Designing a nanobody against a bacterial polysaccharide pyruvyl transferase domain-containing protein

Target sequence: MAGSRPPANPPPAMDPNGKTAVLVVNGFNGLGLHTLFNVVRLFGEQFRNYVFVQVGVIDAGNFKGQAEVEALHNKIDHENQRYVDYMRGEGFYAQSITSTGIDVISEVENIGKDIIKRFPGVVFFGGQVVFEKETFFTKWLHNYTVFALQRRLYNHGIPFLVMPIRV

Starting nanobody sequence: QVQLVESGGGLVQAEGSLRLSCLVSGDVPSTATLGWYRQAPGKQREFVARITGDGSIKYADSVRGRFTISKDNSKKTLYLQMGSLQPEDTAVYYCRLLGRISYWGQGTQVTVSS

The target site comprises a helix spanning Gln66 to Gln81, a strand from Ile97 to Thr100, and another helix bearing Glu107 and Ile111. The binder initially engages it through the CDR3 loop, with further contacts from its framework. Numbering is sequential along each chain and follows no antibody scheme. All structures and binding outcomes here are computed rather than measured.

Problem 1. Binder Thr52, in CDR2, has no stable contact with the target. What does T52M do?

Solution. It is predicted to impair binding, so the starting sequence remains the working design. The variant cannot be placed reliably on the target, and the contacts do not explain why.

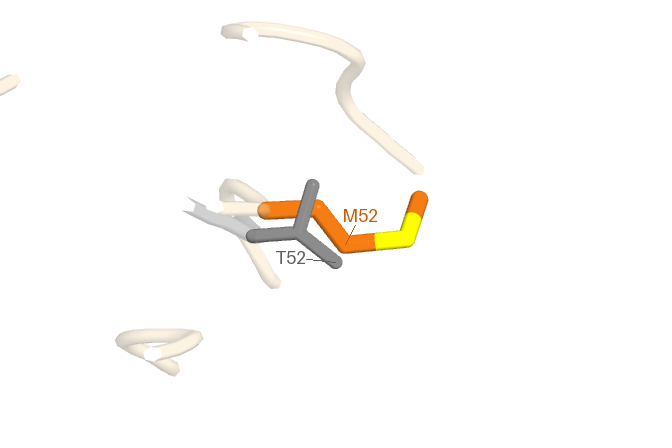
T52M, with no target residue near enough to draw; close-ups show old side chains in gray, new ones in orange and target residues in blue. Only one of the repeated predictions is pictured each time, with dashes for its possible hydrogen bonds; a bond that most other predictions lack is treated as absent in the text.

Problem 2. Like Thr52, binder Ser56 in CDR2 lacks a steady partner. What about T52S with S56I?

Solution. The pair is predicted to impair binding and is dropped. No dependable pose emerges, for reasons the contacts leave open.

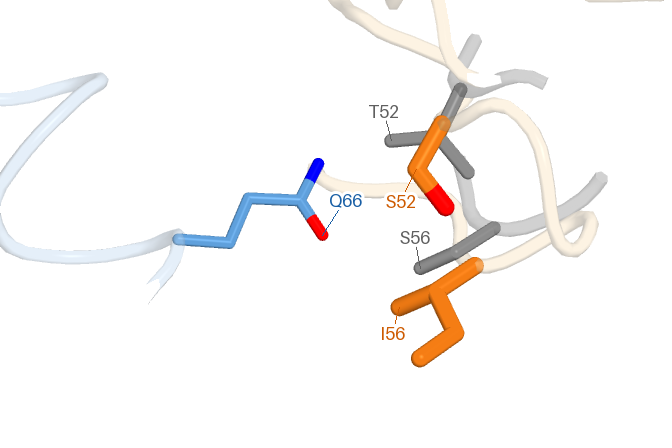
T52S and S56I beside target Gln66.

Problem 3. Binder Arg50 in CDR2 grazes target Glu70, while Leu98 in CDR3 rests against target Glu70 and His73. How do R50S and L98I fare?

Solution. They are predicted to improve binding, and both enter the working design. Ile98 keeps leucine's partners, and Ser50 has no stable contact. Binder Thr33 now lies against target Glu70 and hydrogen-bonds to it. Target Asp77 switches its salt bridge from binder Arg96 to Arg45 and loses its hydrogen bond to binder Ser102, while binder Ile101 loosens from target Ser99. Removing a bulky arginine may let CDR1 approach the helix, but neither mutation is tested alone.

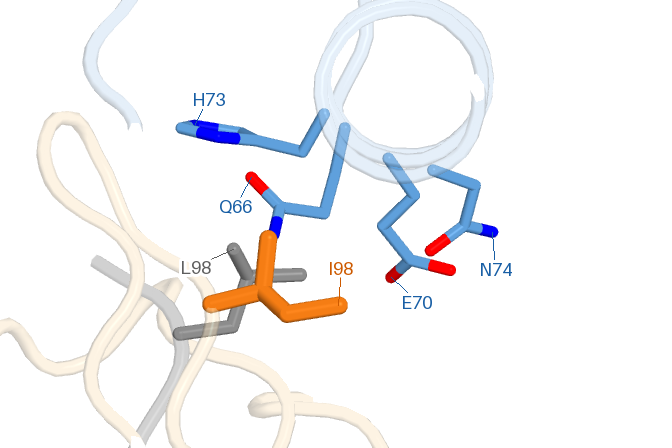
L98I with target Gln66, Glu70, His73 and Asn74.

Problem 4. In CDR3, binder Arg96 hydrogen-bonds to target Asn74, and Ile98 sits against target Glu70 and His73. What follows from R96H with I98Y?

Solution. This step is predicted to impair binding greatly and is discarded. The complex becomes uncertain. Histidine may lack arginine's reach, tyrosine may crowd the helix, or both.

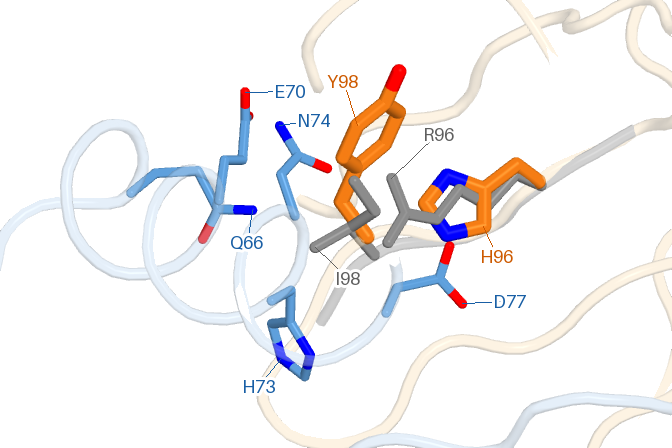
R96H and I98Y laid onto the earlier pose, near target Glu70, His73 and Asn74.

Problem 5. Binder Thr33 in CDR1 touches and hydrogen-bonds to target Glu70, and the backbone of binder Gly99 in CDR3 bonds to target His73. What do T33I and G99D do?

Solution. Binding is predicted to improve, and both mutations are kept. The pose shifts: Ile33 lies against target Gln66 and Glu70, while Asp99 only brushes target Val69, His73 and Thr100. New hydrogen bonds join the binder's Thr31 backbone, Tyr37 and Ser50 to target Gln66, Asn74 and Glu70, respectively. The framework gives up a hydrogen bond to target Asp85 and packing against target Gln81, but binder Arg45 escapes the like charge of target Arg88. The gain plausibly comes from this reseating along the helix, with each mutation's share unknown.

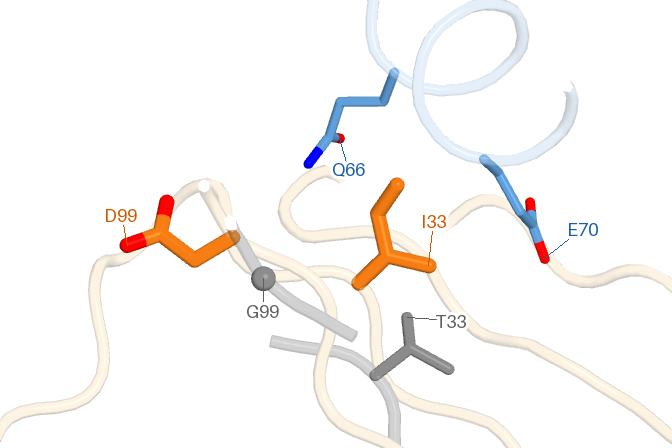
T33I and G99D with target Gln66 and Glu70.

Problem 6. Binder Arg100 in CDR3 forms a salt bridge with target Glu107, and its backbone bonds to target His73, Ser99 and Thr100. Its neighbour Ile101 lightly touches the target's strand, His73 and Ile111. What happens with R100S and I101S?

Solution. They are predicted to impair binding severely, and the working design stands. No convincing pose is found. Serine is probably too short to replace either side chain, and it offers the glutamate no positive charge.

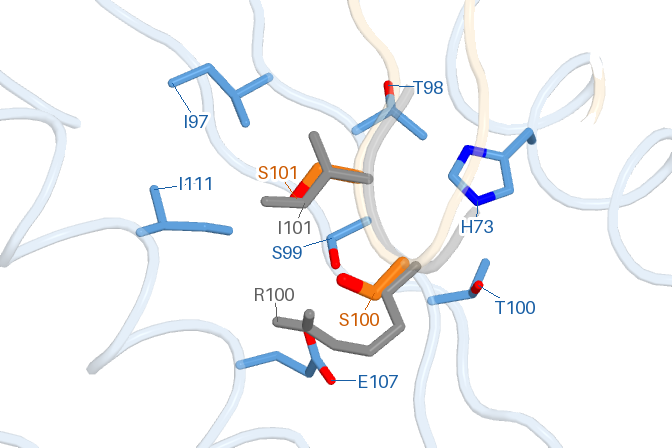
R100S and I101S with target His73, Ile97 to Thr100, Glu107 and Ile111.

Problem 7. Binder Arg96 now lies against target His73 and hydrogen-bonds to that residue's backbone and to target Asn74. With Arg100 bridging to target Glu107, how do R96H and R100T compare?

Solution. This pair is predicted to impair binding sharply and is set aside. The binder's placement is unresolved, perhaps because links to both helices are disturbed at once.

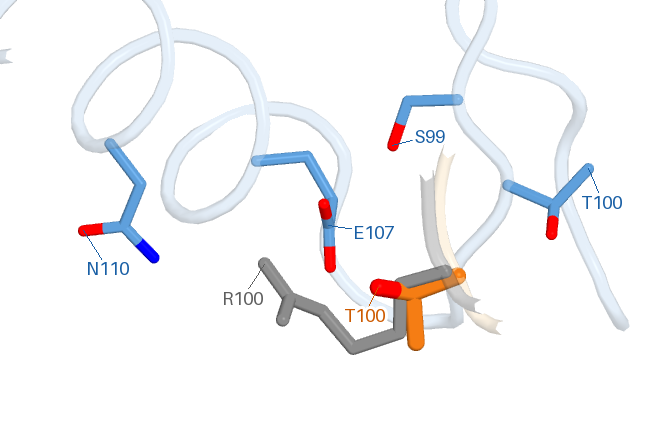
R100T laid onto the earlier pose, near target Ser99, Thr100, Glu107 and Asn110.

Problem 8. Suppose the same arginines, facing target His73, Asn74 and Glu107, receive larger replacements. What do R96Y and R100L give?

Solution. They too are predicted to impair binding greatly, and neither is kept. No reliable complex results, suggesting that bulk cannot stand in for arginine's charged, hydrogen-bonding tip at one or both positions.

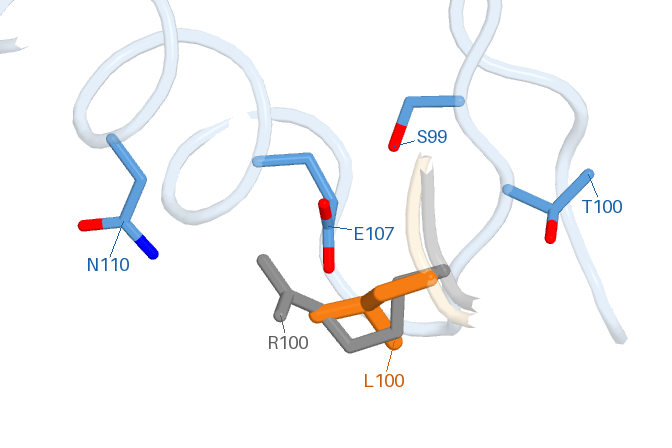
R100L overlaid on the earlier pose, with target Ser99, Thr100, Glu107 and Asn110.

Problem 9. Binder Ile98 rests on target Glu70 and His73. Binder Ser102, also in CDR3, hydrogen-bonds to target His73 and pairs backbones with target Thr98. What about I98F with S102T?

Solution. The combination is predicted to impair binding by a wide margin and is dropped. Its pose is uncertain. Both side chains grow, so crowding around target His73 is a possible cause.

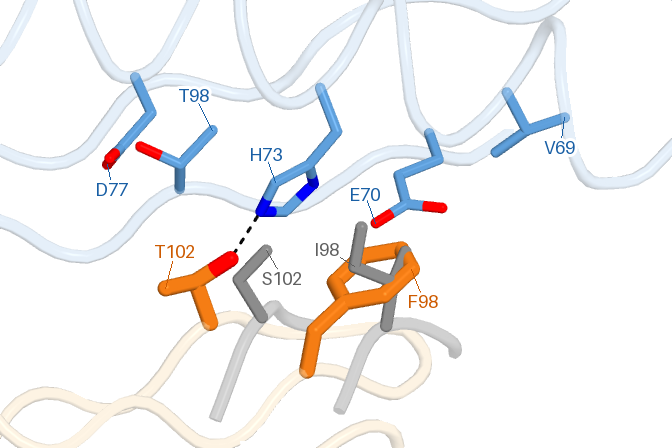
I98F and S102T among target Val69, Glu70, His73, Asp77 and Thr98.

Problem 10. What if I98S alone changes the binder residue lying on target Glu70 and His73?

Solution. It is predicted to impair binding severely, so Ile98 stays. The variant has no well-defined placement. A small polar residue probably cannot cover the glutamate's carbon chain and the histidine ring as isoleucine does.

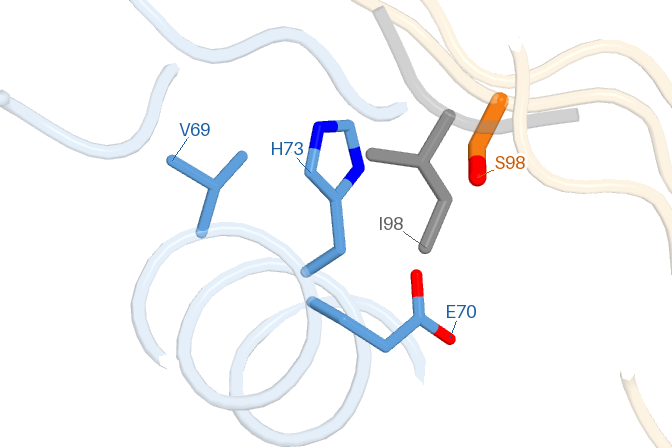
I98S beside target Val69, Glu70 and His73.

Problem 11. Binder Ile33 contacts target Gln66 and Glu70, while binder Ser102 bonds to target His73 and Thr98. How does I33S with S102T turn out?

Solution. The working design is retained, because the pair is predicted to impair binding greatly. No trustworthy pose appears. Lost packing at position 33 or the added methyl at 102 could be responsible.

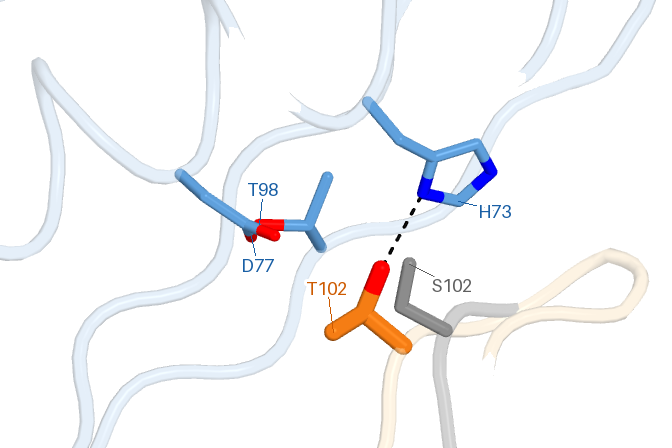
S102T with target His73, Asp77 and Thr98.

Problem 12. I33K puts a positive charge where binder Ile33 meets target Gln66 and the acidic Glu70. What is the effect?

Solution. Lysine is predicted to impair binding sharply and is not adopted. The binder cannot be positioned with confidence. This spot seems to suit a compact, branched side chain better than a long, charged one, despite the nearby acid.

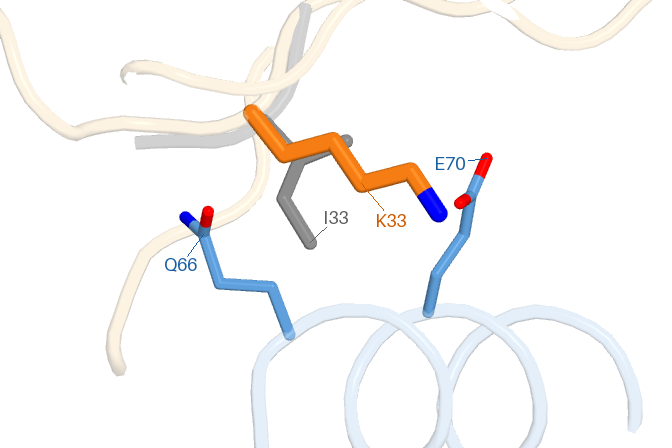
I33K laid onto the earlier pose, beside target Gln66 and Glu70.

Problem 13. Binder Arg96 engages target His73 and Asn74. What does R96T do on its own?

Solution. This mutation is predicted to impair binding greatly, and arginine stays. The pose is again unresolved. Since only one residue changes, the result points to Arg96 itself, probably for its reach and hydrogen-bond donors.

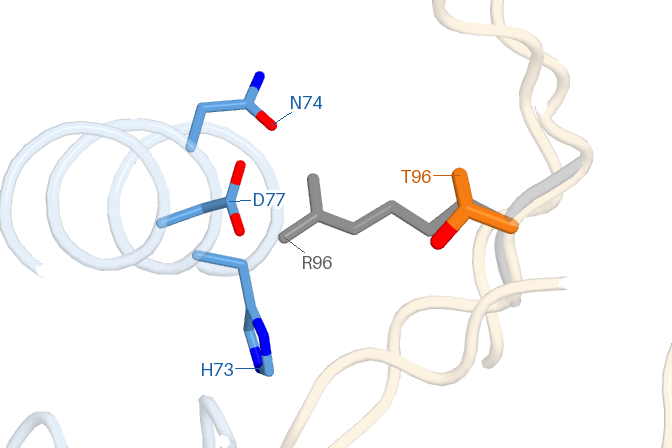
R96T overlaid on the earlier pose, with target His73, Asn74 and Asp77.

Problem 14. Binder Thr52 now rests against target Gln66. How does T52M fare in this setting?

Solution. Here it is predicted to improve binding, and it joins the working design. Met52 keeps the contact with target Gln66 and extends to Glu70. In step 1, position 52 had no steady partner and the same mutation was unfavorable. The intervening changes have probably brought CDR2 close enough for a longer, flexible nonpolar side chain to be useful.

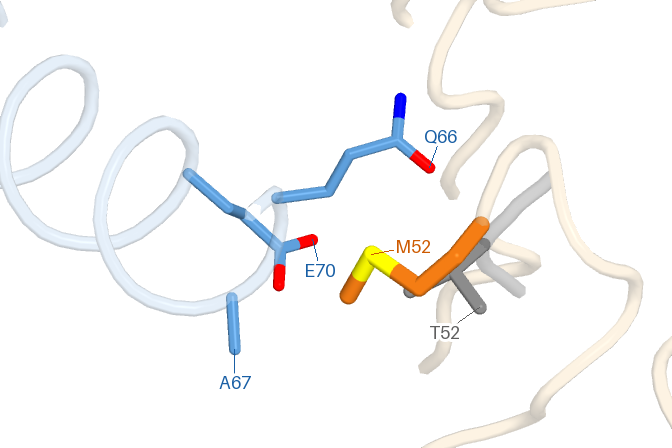
T52M with target Gln66, Ala67 and Glu70.

Problem 15. Binder Arg100 lies against target Glu107 in a salt bridge, binder Ser102 rests on target Thr98, and both pair their backbones with the target strand. What do R100A and S102A do?

Solution. They are predicted to impair binding greatly and are discarded. The alanines keep backbone hydrogen bonds to target His73, Thr100 and Thr98. Gone are the salt bridge, the packing against target Glu107 and Thr98, and the bond to target Ser99. Backbone pairing alone thus appears insufficient, though the cost cannot be divided between the mutations.

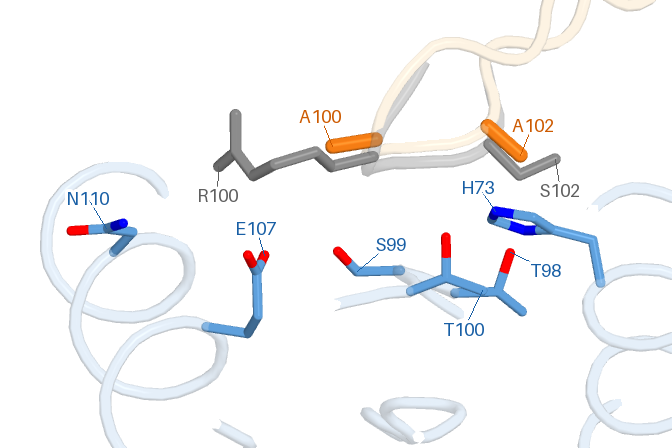
R100A and S102A with target His73, Thr98 to Thr100, Glu107 and Asn110.

The best design overall carries T33I, R50S, T52M, L98I and G99D. Together these are predicted to improve binding greatly over the start, with moderate confidence in the modelled interface.

Final sequence: QVQLVESGGGLVQAEGSLRLSCLVSGDVPSTAILGWYRQAPGKQREFVASIMGDGSIKYADSVRGRFTISKDNSKKTLYLQMGSLQPEDTAVYYCRLIDRISYWGQGTQVTVSS

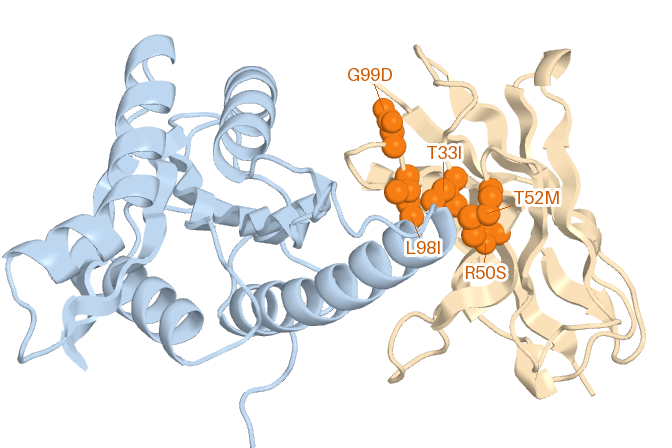
The final complex, with the target pale blue, the binder pale orange and side chains that differ from the start as orange spheres.

What, then, does this target want? Along its helix at Gln66, Glu70 and His73, the predictions favor nonaromatic, nonpolar packing from binder Ile33, Ile98 and, once CDR2 is within reach, Met52. Polar contacts surround that patch: binder Ser50 and Lys58 meet target Glu70, while framework Tyr37, Arg45 and Gln44 meet target Asn74, Asp77 and His78, respectively.

In CDR3, the predictions favor Arg96 for target His73 and Asn74, and a backbone paired with the target strand. They also favor keeping Arg100 opposite target Glu107 and a small serine at 102, although these two are changed only alongside other mutations. They argue against lysine at binder position 33, threonine at 96 and serine at 98, and, less directly, against aromatic rings at 96 or 98 and uncharged replacements at 100.